# Tuning a nanobody against a DUF721 protein

The target is a DUF721 domain-containing protein from a Saprospirales bacterium.

Target sequence: MFHKKYNDRKISEVLDEFIQKNKRIQIHHELKLIQDAWKSEMGDMINGYTSKFFIKHGKLEITLTSAPLRAELSMSKPKVIKLLNEKIGYHIIKEIVLR

Starting nanobody, numbered sequentially along the chain: QVQLVQSGGGLVQAGGSLRLSCAASVRISSFIIMGWYRQAPGKQRELVADIFVSGLALYADSGKGRFTISRDNAKNTVYLQMNRLKPEDTAVYYCHASPGFSSKGAAWGQGTQVTVSS

Predicted starting complex, target first:
């Protein structure tokens, strides 16, 4: 049985919930695009050392389980950003933090 | 345009060693990664080792501790030293050179057969 009690909530609160849900959906889609591009462009070895992705406001955080690889890629961040954005087709990534 | 010429390989008994060579027609400092893949009959091509232009070497688990990849910029050559070889190392070994971080868009060598007898 559906319960409808829209009178108990302000319209602004319902709109805010809708907006936040859409933001979460958009972030999820962006992460999927980024993860697919990373898998495609970074190869099997680097992917084997990659464990976690997070993005907020164009800042992509990537967790690598190899400190030497983290240092290596840190010296090539602009090239990595270019490769990923070109593969995605959009300029989603503005900076990369390797953890 | 870029040519990679492989040498080395052949038949060796289990426990033996081989060194594979991969000579490039251009300066190897122009590639971000060079390395080897291998393919056994009926299997997918799998990564063995990569070496970055910086000298950082990364190894797949199958050869870790037994294989060593190295580079000689003066000879435009990358080497794969394979020690304590096992029958499961039997495959065609392909070197690659890439301007990116993967084998995508890479130049490939012609392949070298390595056969390890028990």
């Amino acid at each position: 049985m559906f319960h409808k009690k829209y009178n108990d909530r302000k319209i602004s609160e319902v709109l805010d919930e809708f907006i936040q849900k859409n933001k979460r959906i958009q972030i999820h889609h962006e992460l999927k695009l980024i993860q697919d591009a990373w898998k495609s462009e970074m190869g099997d070895m680097i992917n084997g050392y990659t464990s976690k992705f997070f993005i907020k406001h164009g800042k992509l955080e990537i967790t690598l389980t190899s400190a030497p690889l983290r240092a290596e890629l840190s010296m090539s961040k602009p090239k990595v950003i270019k490769l990923l954005n070109e593969k995605i087709g959009y300029h989603i990534i503005k900076e990369i933090v390797l953890r | 345009q870029v040519q990679l010429v492989q040498s080395g390989g052949g038949l060796v008994q289990a426990g033996g060693s081989l060194r594979l060579s991969c000579a490039a027609s251009v300066r190897i400092s122009s590639f971000i990664i060079m390395g080897w893949y291998r393919q056994a009959p009926g299997k997918q091509r799998e990564l063995v080792a990569d070496i970055f232009v910086s000298g950082l070497a990364l190894y797949a688990d199958s050869g870790k501790g037994r294989f060593t990849i190295s580079r000689d910029n003066a000879k435009n050559t990358v080497y794969l030293q394979m020690n304590r070889l096992k029958p499961e190392d039997t495959a065609v070994y392909y070197c690659h050179a890439s301007p990116g971080f993967s084998s995508k868009g890479a130049a490939w060598g012609q392949g070298t057969q390595v056969t390890v007898s028990s």

All structures and binding effects here are computed, not measured.

## 1. Y59D

Q: Is Y59D a good idea or a bad idea for binding?

A: Neither, really. Predicted binding holds steady. The binder's Y59, in CDR2, only grazes target M45, and aspartate does the same, which suggests that the ring has little packing to lose. Binder F52 picks up a contact with target I46, but the starting design remains the current lead.

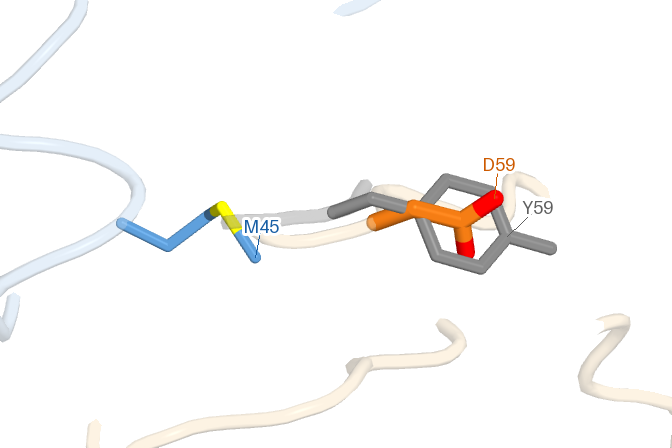
Y59D beside target M45, with the old side chain in gray, the new one in orange and target residues in blue. Dashes in these pictures mark polar contacts in a single prediction; a bond that most other predictions lack is treated as absent in the text.

## 2. F52I

Q: Would ordering F52I give us a better binder than we have now?

A: No, the prediction is a worse binder. In CDR2, F52 rests against target L69 and E72. Isoleucine reaches only E72, and binder F101 also loses touch with target S76. The smaller, branched side chain is still hydrophobic, but it probably cannot cover the same surface as a flat ring. F52 stays.

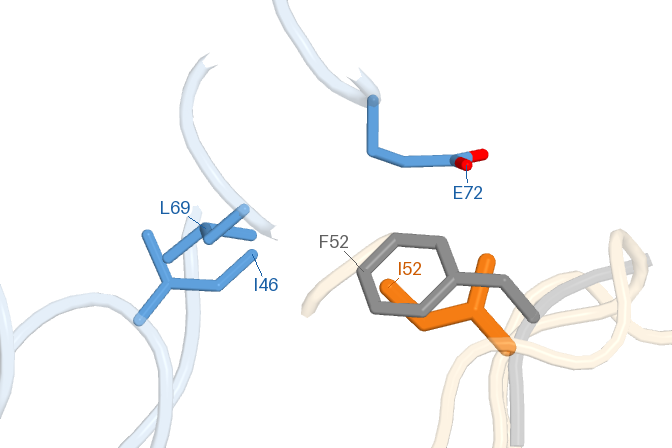
F52I with target I46, L69 and E72.

## 3. K104N

Q: If we make K104N, do we lose affinity?

A: No, predicted affinity is kept. K104 in CDR3 forms a salt bridge with target E41 but also sits near the positive charge of target K87. Asparagine gives up both and hydrogen-bonds to the backbone of target S40, while binder F52 gains contact with target I46. The gains and losses plausibly cancel, and the current lead is unchanged.

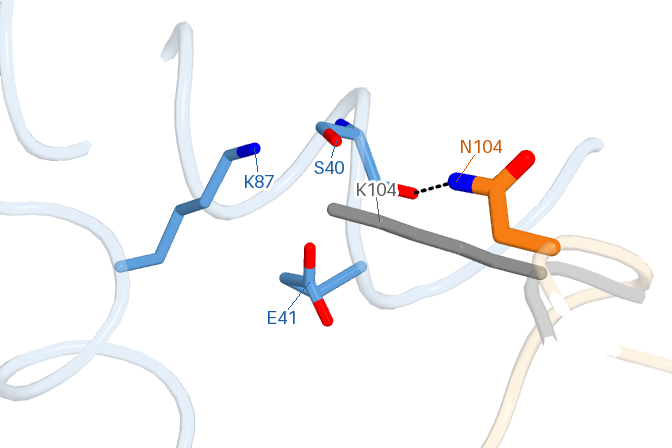
K104N with target S40, E41 and K87.

## 4. F101M

Q: How does the F101M mutant bind compared with the current lead?

A: It is predicted to bind more weakly. F101 in CDR3 lies against a largely hydrophobic patch on the target's helices: M42, I46, L73, S76 and V80. Methionine keeps M42, I46 and L73. Elsewhere, binder F52 gains target I46, and binder I32 loses its packing against target K79. A flexible chain may fill the patch less snugly than a ring, and the mutant is set aside.

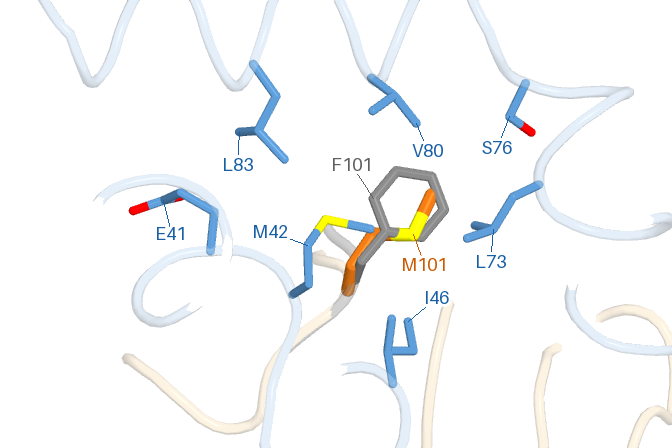
F101M with target residues including M42, I46, L73, S76 and V80.

## 5. F101H

Q: Could you say whether F101H is a favourable change for binding?

A: It is strongly unfavourable in the prediction, and is dropped. The mutant cannot be placed reliably on the target, so its contacts are unknown. Histidine is aromatic but smaller and much more polar than phenylalanine, probably a poor match for target M42, I46, L73 and V80.

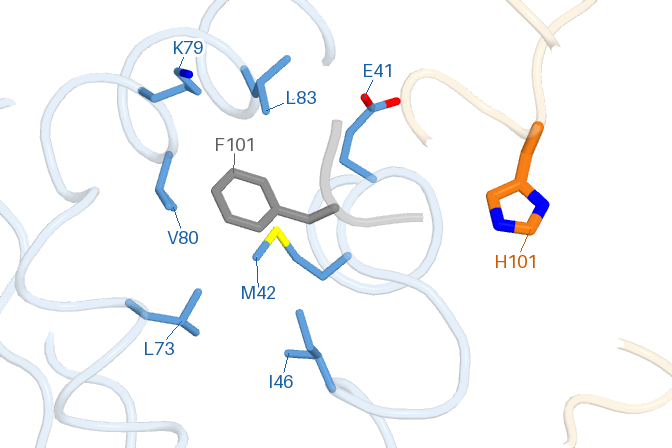
F101H laid onto the earlier design's pose, with target residues including M42, I46, L73 and V80.

## 6. L58E

Q: Is binding lower or higher after L58E?

A: Predicted binding is far lower, so L58 stays. This CDR2 leucine leans on target M45, whereas the glutamate mutant yields no trustworthy bound structure. A likely reason is the cost of pulling a charged group out of water and pressing it against a nonpolar side chain.

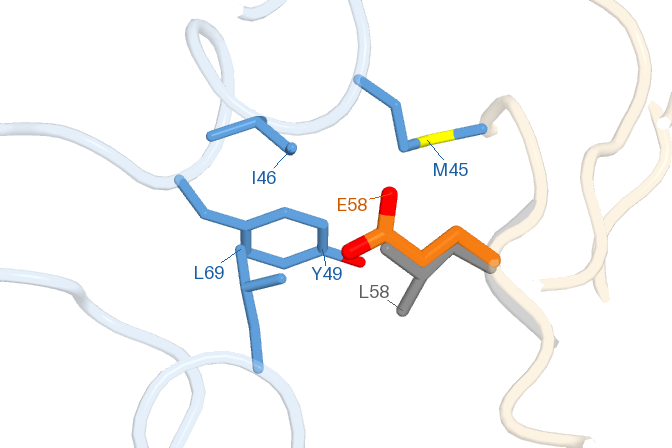
L58E laid onto the earlier design's pose, with target M45, I46, Y49 and L69.

## 7. F52N

Q: What about F52N: good idea or bad idea?

A: Bad idea; predicted binding drops sharply. The binder's F52 covers target L69 and E72, but with asparagine there it is unclear how the binder sits at all. Isoleucine at least kept this position hydrophobic, so losing both bulk and hydrophobicity may explain the larger fall. The current lead stands.

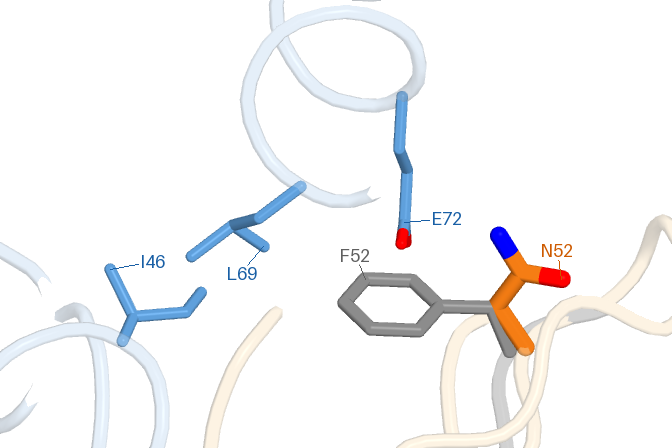
F52N with target I46, L69 and E72.

## 8. L58P

Q: Would ordering L58P get us a better binder?

A: No, it is expected to be a worse one, and leucine is retained. Proline touches target M45 just as leucine does, so the contacts alone do not explain the loss. Its shorter reach or its restriction of the CDR2 backbone could be responsible.

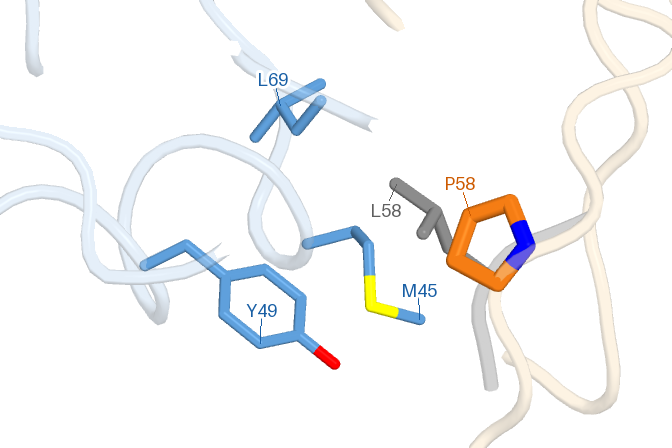
L58P with target M45, Y49 and L69.

## 9. Y59K

Q: Do we lose affinity by making Y59K?

A: No, computed affinity is about the same. Lysine, like tyrosine, only brushes target M45. In the starting design, binder position 59 therefore accepts either charge, as might be expected of a side chain at the rim of an interface. The substitution is not carried forward.

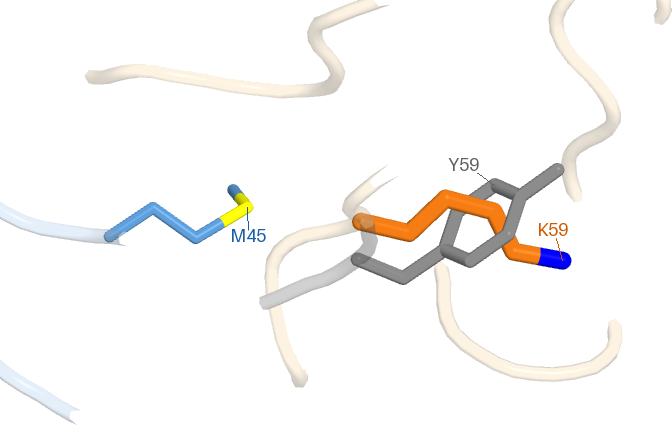
Y59K beside target M45.

## 10. F101I

Q: How does binding of the F101I mutant compare with that of the current lead?

A: It is predicted to bind about as well. Isoleucine keeps only M42 and L73 from phenylalanine's patch on the target. The binder also loses I32's packing against target K79 and K104's salt bridge to target E41.

In exchange, binder Y37 packs against and hydrogen-bonds to target D44, and binder S102 gains a hydrogen bond to target E41. These additions may explain why isoleucine holds level where methionine does not. F101 stays in the current lead.

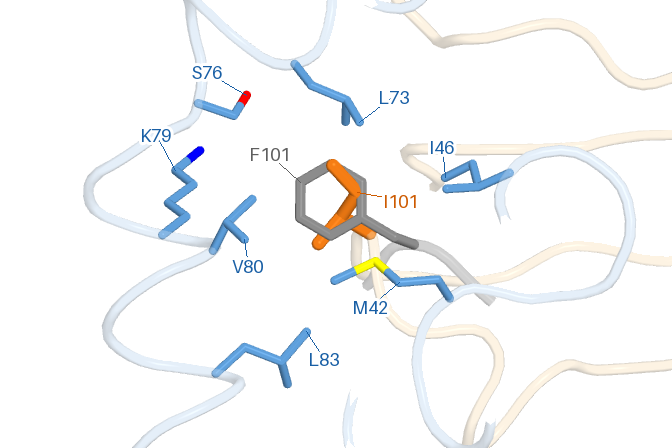
F101I with target residues including M42, I46, L73, S76 and V80.

## 11. F101Y

Q: Is F101Y a favourable change for binding the target?

A: Yes, it is predicted to be favourable, and this mutant becomes the current lead. Tyrosine keeps target M42, I46, L73 and V80, and trades S76 for L83. It seems to preserve phenylalanine's broad hydrophobic face while reaching a little farther.

Other shifts may contribute. Binder Y37 gains a hydrogen bond to target D44, and binder F52 and L58 gain contacts with target I46 and L69, respectively. Binder I32 loses its packing against target K79.

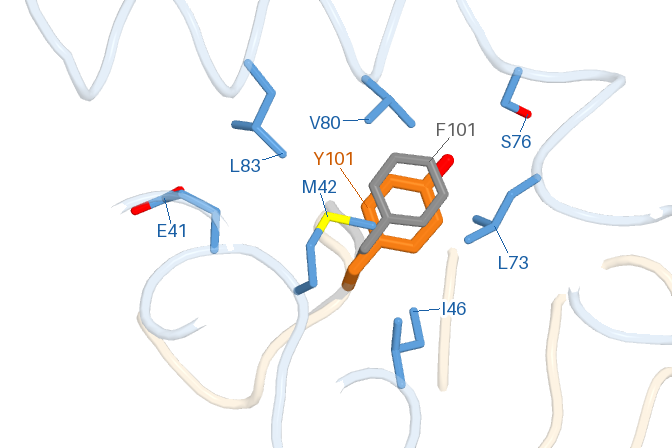
F101Y with target residues including M42, I46, L73, V80 and L83.

## 12. S103K

Q: After S103K, is binding lower or higher?

A: Lower, according to the prediction. Neither serine nor lysine makes a lasting target contact from this CDR3 position. Neighbouring S102 gains packing and a backbone-to-backbone hydrogen bond with target E41, while binder L58 loses target L69. The harm is probably indirect, perhaps a change in how the binder is seated. S103 stays.

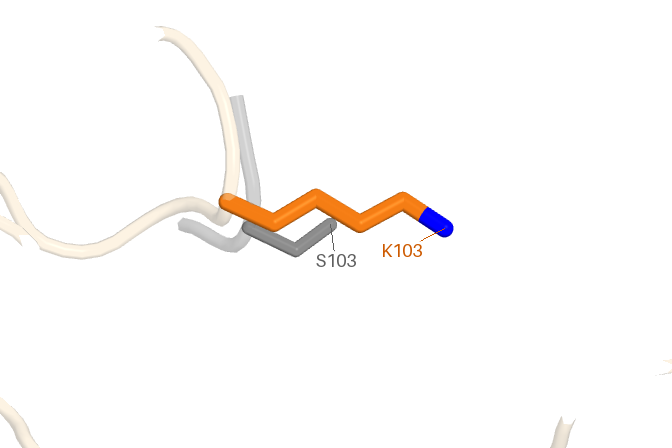
S103K, with no target residue near enough to draw.

## 13. Y59D

Q: With F101Y in place, is Y59D a good idea or a bad one?

A: Good idea; predicted affinity rises, and Y59D joins the current lead. Binder residue 59 now makes a backbone hydrogen bond to target Y49 whether it is tyrosine or aspartate, so the contacts do not account for the gain. The same substitution is neutral in the starting design, a reminder that an effect can depend on the rest of the sequence.

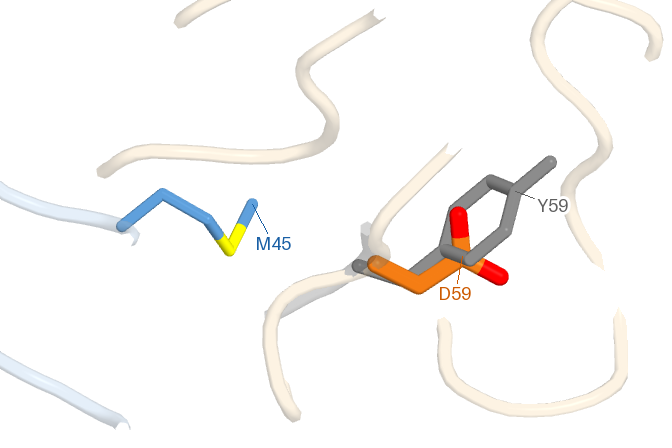
Y59D shown with target M45.

## 14. I32L

Q: Would ordering I32L give us a better binder than the current lead?

A: Yes, a better binder is predicted, and I32L is carried forward with Y59D and F101Y. Both isoleucine and leucine merely skim target K79 from CDR1, so no new contact explains the result. They have the same size but branch at different points, and leucine may fit better within the binder's own loop.

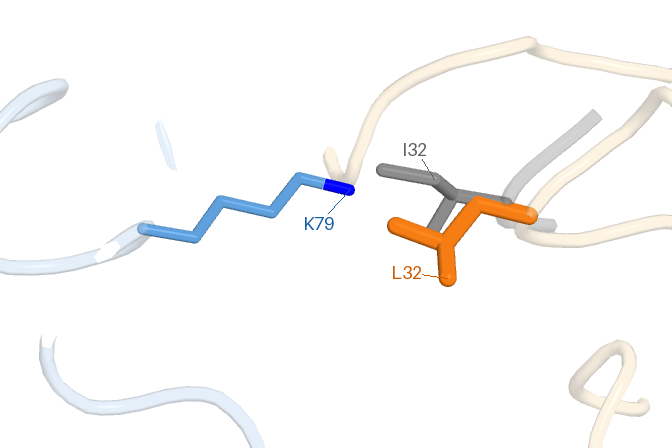
I32L beside target K79.

## 15. D50F

Q: If we make D50F, does it cost us affinity?

A: Yes, modelled affinity falls steeply, so D50 stays. This CDR2 aspartate sits against target M45, and so does phenylalanine, leaving no obvious explanation in the contacts. Aromatic rings often pair well with methionine, but this one may be too bulky for the space, or the aspartate may help support the binder's local structure.

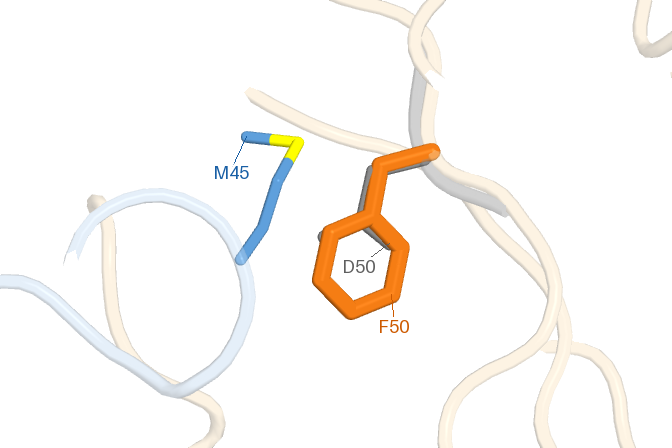
D50F beside target M45.

## 16. S54K

Q: How does the S54K mutant bind relative to the current lead?

A: It is computed to bind far more weakly, and is discarded. S54 in CDR2 hydrogen-bonds to target E72. Lysine could in principle form a salt bridge there, yet it finds no stable partner on the target. Binder L56 also loses target E72 and binder L58 loses target Y49, although binder F52 gains target M45. The site seems to suit a short hydrogen-bond donor, with lysine too long to use its charge.

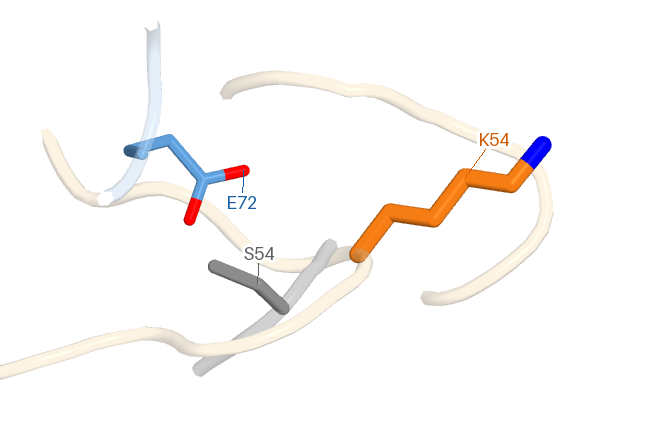
S54K beside target E72.

## 17. L32G

Q: Could you tell me whether L32G is favourable for binding?

A: It is predicted to be highly unfavourable, and leucine is kept. Glycine gives up only a glancing contact with target K79, which binder Y101 now packs against. That seems too little to explain so large a loss. Removing the side chain may instead loosen CDR1 or leave a gap in the binder's own packing.

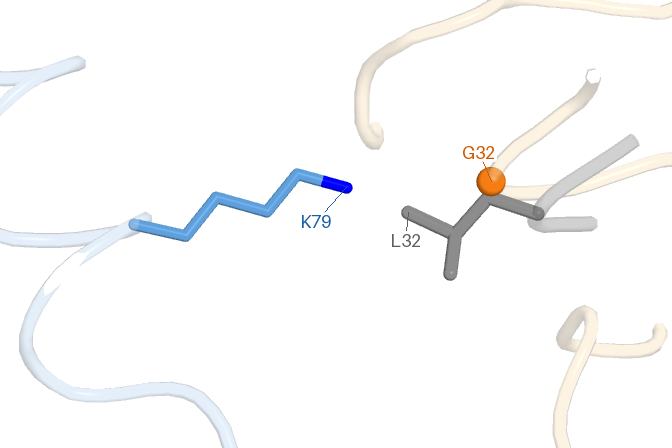
L32G beside target K79.

## What this target wants from a binder

The best design is I32L+Y59D+F101Y. It is predicted to bind far better than the starting nanobody, and its interface is modelled with confidence.

Final sequence: QVQLVQSGGGLVQAGGSLRLSCAASVRISSFLIMGWYRQAPGKQRELVADIFVSGLALDADSGKGRFTISRDNAKNTVYLQMNRLKPEDTAVYYCHASPGYSSKGAAWGQGTQVTVSS

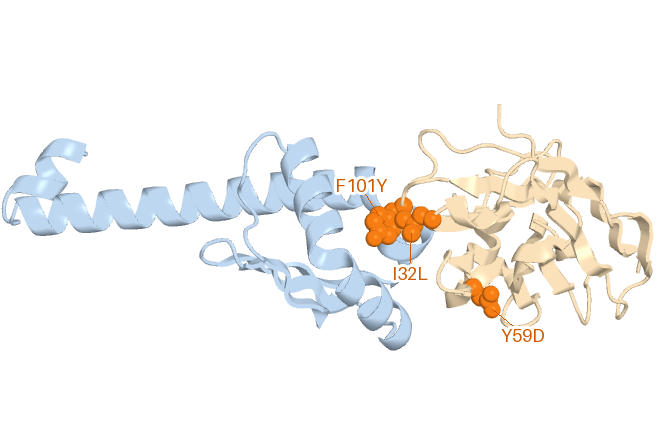
The whole final complex, with the target in pale blue, the binder in pale orange and the side chains of I32L+Y59D+F101Y as orange spheres.

The predictions favour broad hydrophobic coverage of the target's helices. At binder position 101, tyrosine does best among the residues tried, meeting target M42, I46, L73, V80 and L83. Phenylalanine and isoleucine come next, while methionine and especially histidine fare worse. In CDR2, the preference is for phenylalanine at 52, against target I46, L69 and E72, and leucine at 58, against target M45, Y49 and L69. Binder L47 and L56 extend this surface, though neither is varied here.

Polar contacts accompany the packing. Binder S54 hydrogen-bonds to target E72, binder Y37 to target D44, and the backbone of binder D59 to target Y49. The salt bridge from binder K104 to target E41 appears replaceable, at least in the starting design. The predictions also favour leucine at binder position 32 and, once Y101 is present, aspartate at 59, although neither adds a target contact.

The binder changes most strongly disfavoured are asparagine at 52, glutamate at 58 and histidine at 101, all of which put polar groups in place of hydrophobic packing. Just as much to be avoided are a bulky ring at 50, a long charged chain at 54 and glycine at 32.